Designing a nanobody against a DUF2007 domain-containing protein

Target, a DUF2007 domain-containing protein from Alphaproteobacteria: MIEVHRTNDPVEMSFVQAVLKEAGIKTFVTDDQTSSLYGGSLKQLRPRLMVADDDAEEAKRLLKEAFAEIAKSEGA

Starting nanobody (numbered sequentially, not by an antibody scheme): EVQLVESGGGLVQPGRSLTLSCAASGFTSSTYLMGWYRQAPGKQRELVAAIAGRIIAYADSVKGRFTISRDNAKNSIYLQMNSLRPEDTALYYCAAHSFRRSVSYWGQGTQVTVSS

This is the structural model for those sequences.
Amino acid sequence: MIEVHRTNDPVEMSFVQAVLKEAGIKTFVTDDQTSSLYGGSLKQLRPRLMVADDDAEEAKRLLKEAFAEIAKSEGA
Amino acid sequence: EVQLVESGGGLVQPGRSLTLSCAASGFTSSTYLMGWYRQAPGKQRELVAAIAGRIIAYADSVKGRFTISRDNAKNSIYLQMNSLRPEDTALYYCAAHSFRRSVSYWGQGTQVTVSS
């Protein structure tokens, strides 16, 4: 399993998962809720988006293209 | 001040249609990731549809039935929901995300109930 993205933001995480799923890439999130009662000291276990080793290059490419498109929109 | 205001929810029979609206203010929605999420009782909030620039993505359970769209003149996004099923019953939220700032905003939600 290879990490291809990491974020604490559930909107960002769900979006990147959906992008990869559209391409037929199965995704796994190791931990989307690791915070204890107050969250601070347990933030070491941040949500990671994982894919199979064989999918890692394509997943990284797809996410890079998606973020480039988004950057054009935010940079305009 | 960033605000997202959902509308269009209601009680409908299975097989019918609804259109949800999300009016954005305090930012230009066309430069953000905008999305619809839903949460049924006892379940986690899940993505329904998202739009960012030219990229559109849907949850598998709604593909072919739901359509997300954007009207930049009204600074709004919409969710056209066709062929509604009881399992679509949920509180539907509008969300906006700035990748540059790493921050998300949420609306209050609008209830959709599909029942006989």

All structures and outcomes here come from computed predictions of the interface, not from measured affinities.

1. Q: What do the nanobody swaps R54N in CDR2 and S102R in CDR3 do to the starting baseline? A: Predicted binding is about the same, and the baseline stays. R54 rests against target E69 and hydrogen-bonds to it through the backbone, whereas the shorter N54 hardly reaches it. R102 brings a positive charge near target R46, yet the pair shows no clear cost.

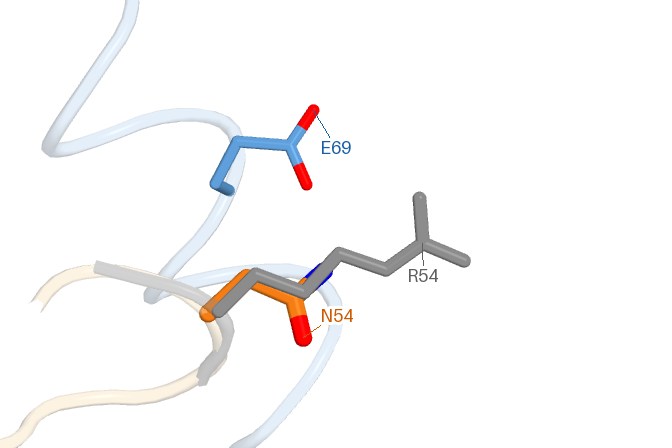
R54N is shown beside target E69, with the old side chain gray, the new one orange and the target blue. The close-ups each come from a single predicted structure, whose polar contacts are dashed; some don't hold up in repeat predictions, and the text doesn't count them.

2. Q: How does G53A in CDR2 fare with H97Y in CDR3? A: The mutant is computed to be roughly neutral and is not kept. The added methyl of A53 meets target E69 and I70, and binder R54 gains a salt bridge to target E69. Y97 keeps histidine's hydrogen bond to target E12 but loses the one to D9. Some other contacts lapse, so gains and losses may cancel.

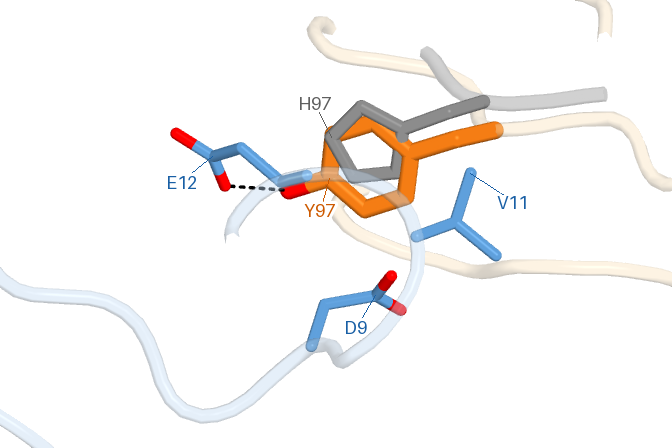
H97Y is shown with target D9, V11 and E12.

3. Q: What follows from S98N and F99R in CDR3? A: Predicted binding changes little, so the baseline stands. Either residue at 98 only grazes target E74. R99 gives up the ring's packing against target F15 and I70 and a backbone hydrogen bond to E74, but a new salt bridge with target E12 may compensate.

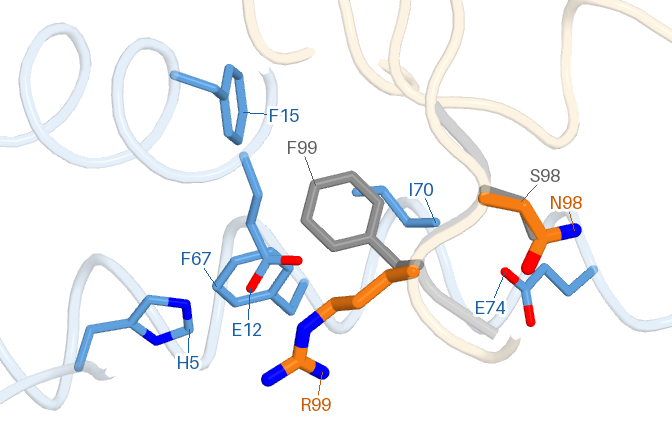
F99R and S98N appear with target E12, F15, F67, I70 and E74.

4. Q: What if G53A is paired with S102E? A: This is predicted to strengthen binding, and both swaps enter the baseline. A53 lies against target E69, which glycine only brushed. Where S102 scarcely met target D9, E102 forms a salt bridge with target R46. Added packing and complementary charge could both help, but neither is tested alone.

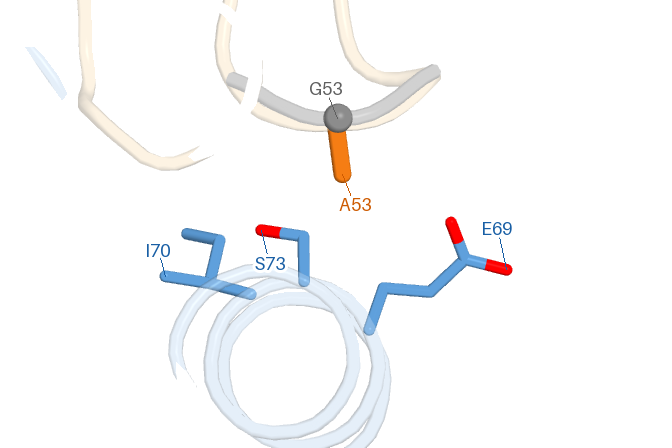
G53A is shown with target E69, I70 and S73.

5. Q: How about A57V in CDR2 with H97Y? A: The pair is computed to be favorable and is carried forward. Alanine touched only target A18, while the branched valine also reaches F15 and V19, plausibly filling out this hydrophobic patch. Y97 still lies on target D9, V11 and E12 but drops the hydrogen bond to D9. The two contributions are not separated.

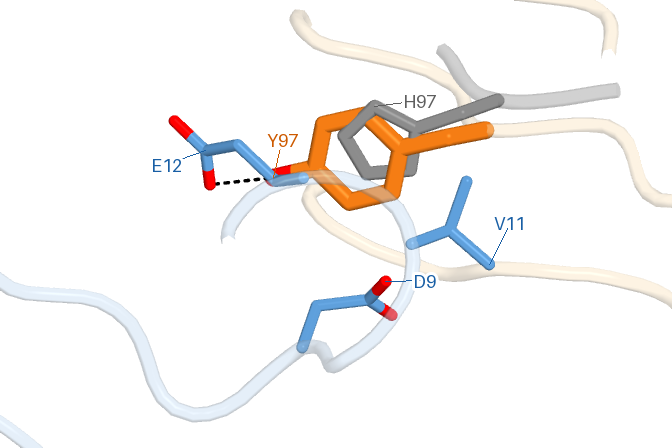
H97Y appears beside target D9, V11 and E12.

6. Q: What comes of S29V in CDR1 and V103E in CDR3? A: Together they are predicted to strengthen binding, and they join the baseline. Position 29 has no lasting contact with the target before or after, and position 103 only skims target D9. The contacts do not explain this gain.

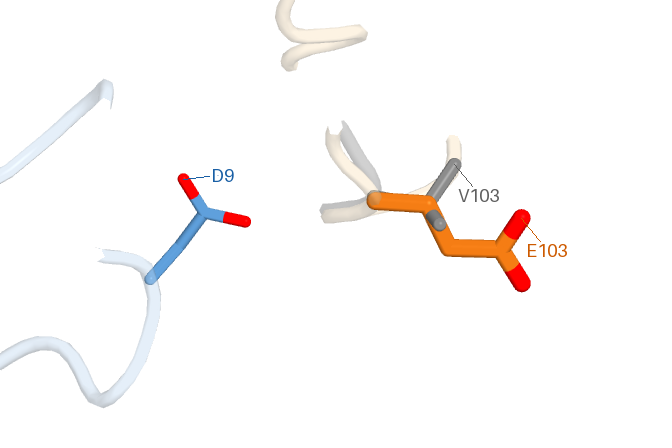
V103E is shown with target D9.

7. Q: What happens with L33V in CDR1 and I55R in CDR2? A: Binding is predicted to weaken greatly, and the baseline stays. The shorter V33 keeps target F15 but loses V11. R55 forms a salt bridge with target E69 but gives up isoleucine's contacts with F15 and I70. The charge pair apparently cannot replace the lost hydrophobic packing.

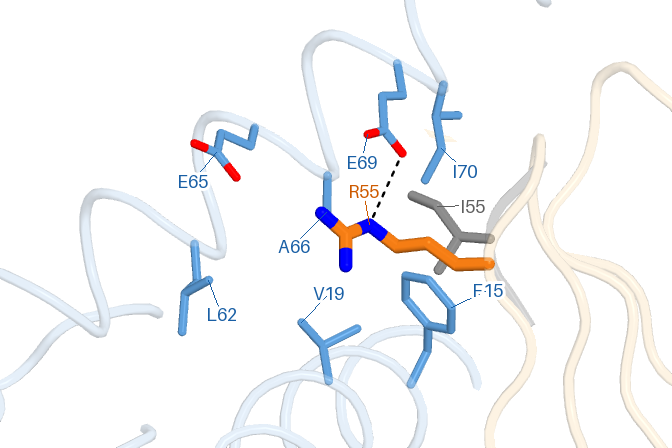
I55R appears with target F15, A66, E69 and I70.

8. Q: What is the effect of Y97H and E102Y in CDR3? A: The computed effect is about neutral, and neither swap is kept. H97 restores the hydrogen bond to target D9. Y102 trades the salt bridge with target R46 for hydrogen bonds to T7, N8 and R46, which may be an even exchange.

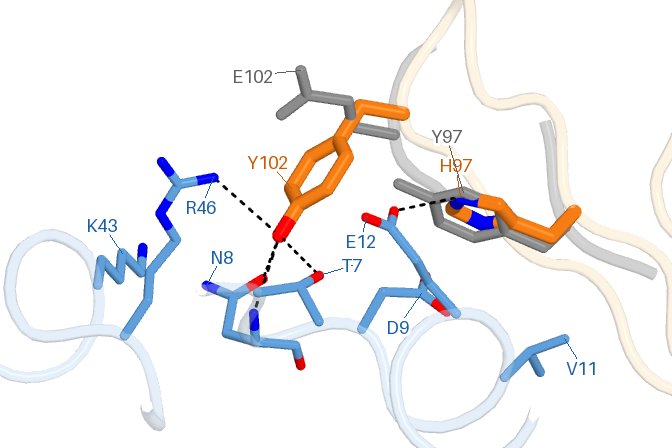
Y97H and E102Y are shown with target T7, N8, D9, V11, E12 and R46.

9. Q: How does Y97H fare alongside A50F in CDR2? A: This mutant is computed to be strongly unfavorable and is dropped. H97 again bonds to target D9, and F50 presses on target V11, S14 and F15, where alanine only grazed F15. However, binder Y37 loses its hydrogen bond to the target V11 backbone, and binder L47 leaves target S14. The bulky ring may wedge these framework contacts apart.

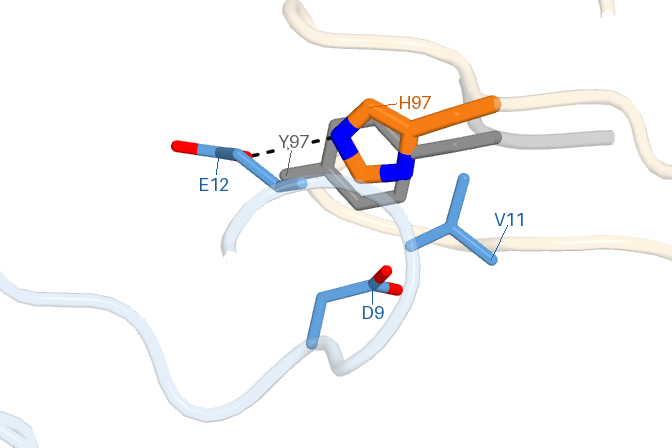
Y97H is shown with target D9, V11 and E12.

10. Q: What if Y97H and E102S restore two starting residues? A: Predicted binding holds about level, and the baseline is unchanged. S102 loses the salt bridge to target R46, while H97 regains its bond to target D9 and binder F99 regains target E12 and F15. The bridge therefore seems dispensable in this setting.

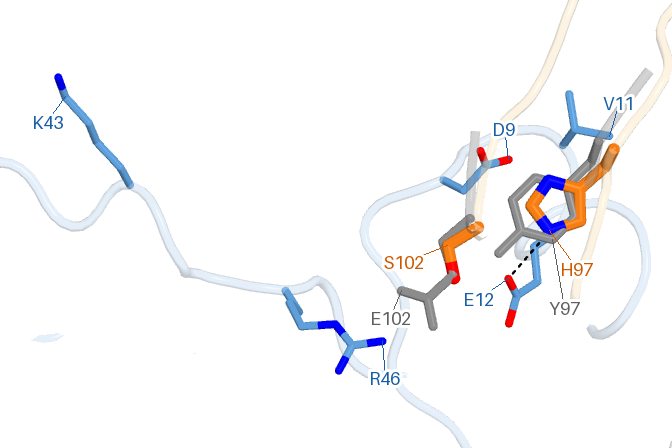
Y97H and E102S appear with target D9, V11, E12 and R46.

11. Q: What do I55F in CDR2 and F99M in CDR3 bring? A: They are predicted to weaken binding sharply and are set aside. F55 keeps target F15 and A66 but loses E69 and I70. M99 retains target F67 and I70 and adds a backbone hydrogen bond to E74. A flat ring may fit position 55 less well than branched isoleucine, though methionine could share the blame.

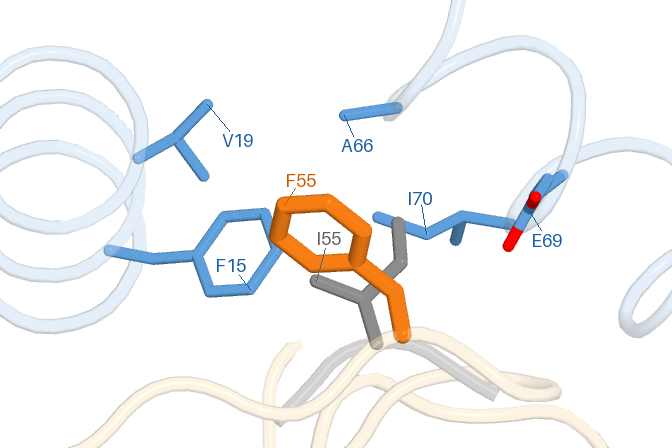
I55F is shown with target F15, A66, E69 and I70.

12. Q: How do I55L and Y97R perform? A: The pair is computed to be unfavorable, so the baseline stands. L55 keeps only target A66, losing F15, E69 and I70, which suggests that shape matters as well as hydrophobicity. R97 gains salt bridges with target D9 and E12, but tyrosine's packing on E12 is gone, and binder S104 leaves target V11.

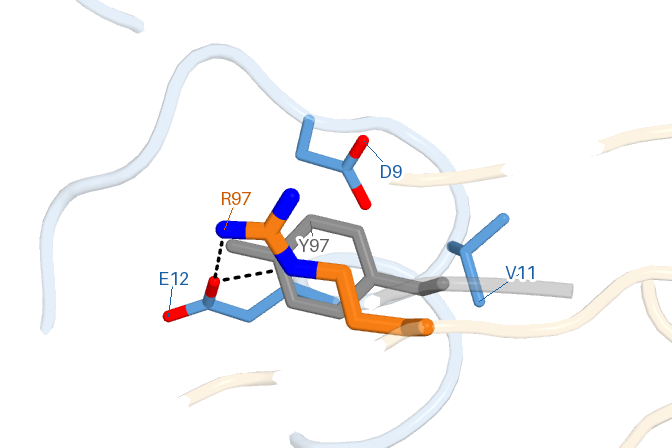
Y97R appears with target D9, V11 and E12.

13. Q: What about Y32L in CDR1 with R54E in CDR2? A: These swaps are predicted to weaken binding and are not kept. Neither residue at 32 makes a stable target contact. E54 loses arginine's packing and salt bridge with target E69, and the like charges may repel. An indirect effect of Y32L remains possible.

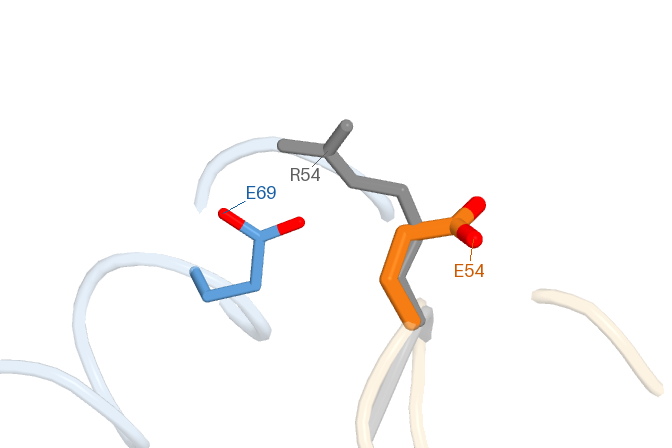
R54E is shown beside target E69.

14. Q: What results from L33Q in CDR1 and V57T in CDR2? A: The result is computed to be highly unfavorable, and the baseline stays. Q33 keeps target F15 but trades packing on V11 for a hydrogen bond to its backbone. T57 holds only target A18, losing F15, V19 and E22. Polar groups probably suit this largely hydrophobic surface poorly.

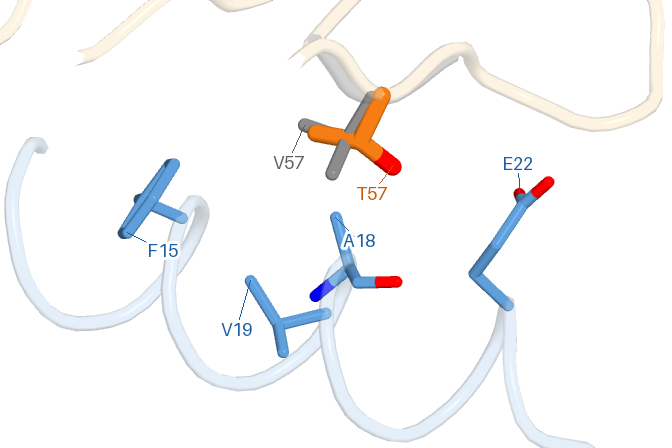
V57T appears with target F15, A18, V19 and E22.

15. Q: How does V57F in CDR2 fare with E103D in CDR3? A: Binding is predicted to weaken markedly, and the mutant is dropped. F57 touches target A18 and K21 but loses valine's contacts with F15, V19 and E22. Binder Y37 also loses its bond to the target V11 backbone, so the ring may be too large. Like E103, D103 only brushes target D9.

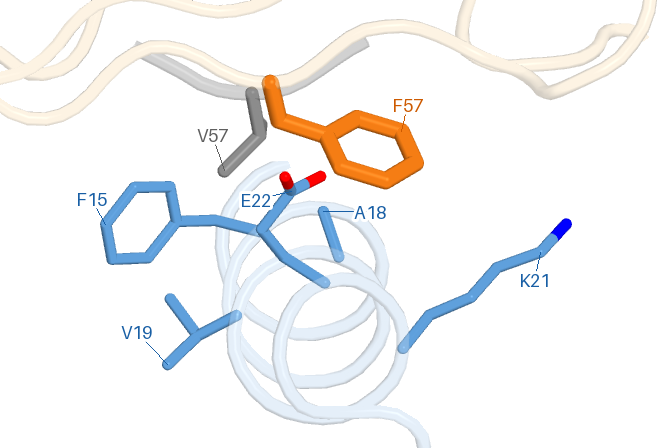
V57F is shown with target F15, A18, V19, K21 and E22.

16. Q: What do L33M in CDR1 and R54H in CDR2 do? A: They are computed to be very unfavorable, leaving the baseline in place. M33 touches target V11 and F15 as leucine did. H54 stays against target E69 but loses the salt bridge. That loss may contribute, though the contacts do not fully explain so large a drop.

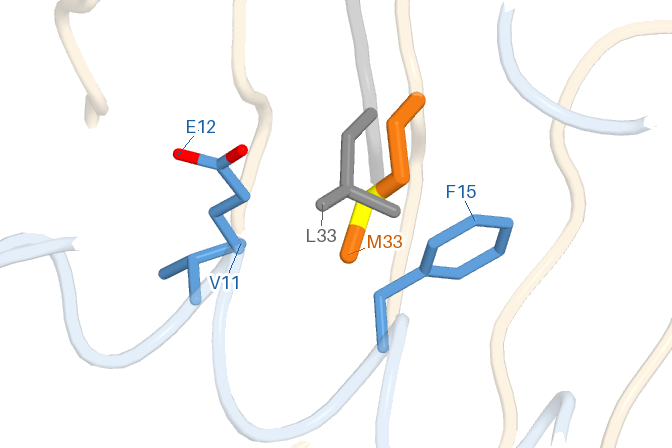
L33M appears with target V11, E12 and F15.

The best design is mutant 6, carrying S29V, G53A, A57V, H97Y, S102E and V103E. It is predicted to bind far more strongly than the start, with moderate confidence in the modelled interface.

Final sequence: EVQLVESGGGLVQPGRSLTLSCAASGFTVSTYLMGWYRQAPGKQRELVAAIAARIIVYADSVKGRFTISRDNAKNSIYLQMNSLRPEDTALYYCAAYSFRREESYWGQGTQVTVSS

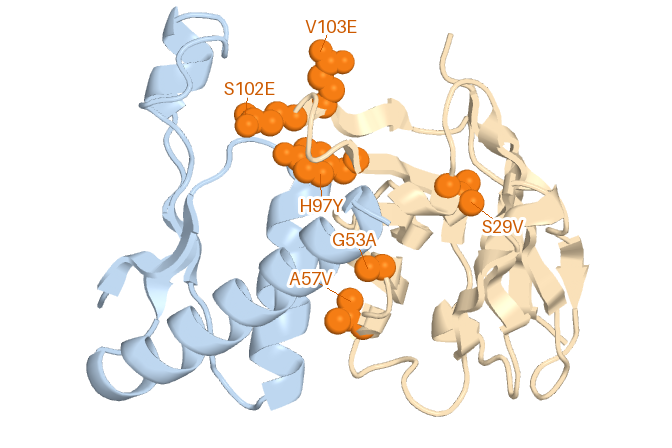
The whole complex shows the target in pale blue and the binder in pale orange, with changed side chains as orange spheres.

The predictions favor closely fitting aliphatic side chains around target F15: binder L33, I55 and V57, with a small alanine at 50. Binder A53 and F99 extend this packing to target I70, while framework Y37, L47 and W106 cover target V11 and S14. Among polar contacts, binder R54 pairs with target E69, and either histidine or tyrosine at 97 suits target D9 and E12. Binder E102 complements target R46 but appears replaceable.

Because swaps come in pairs, these individual preferences are inferences. The predictions argue against aromatic rings at binder positions 50, 55 and 57, polar residues at 33 and 57, leucine or arginine at 55, and giving up the salt bridge at 54.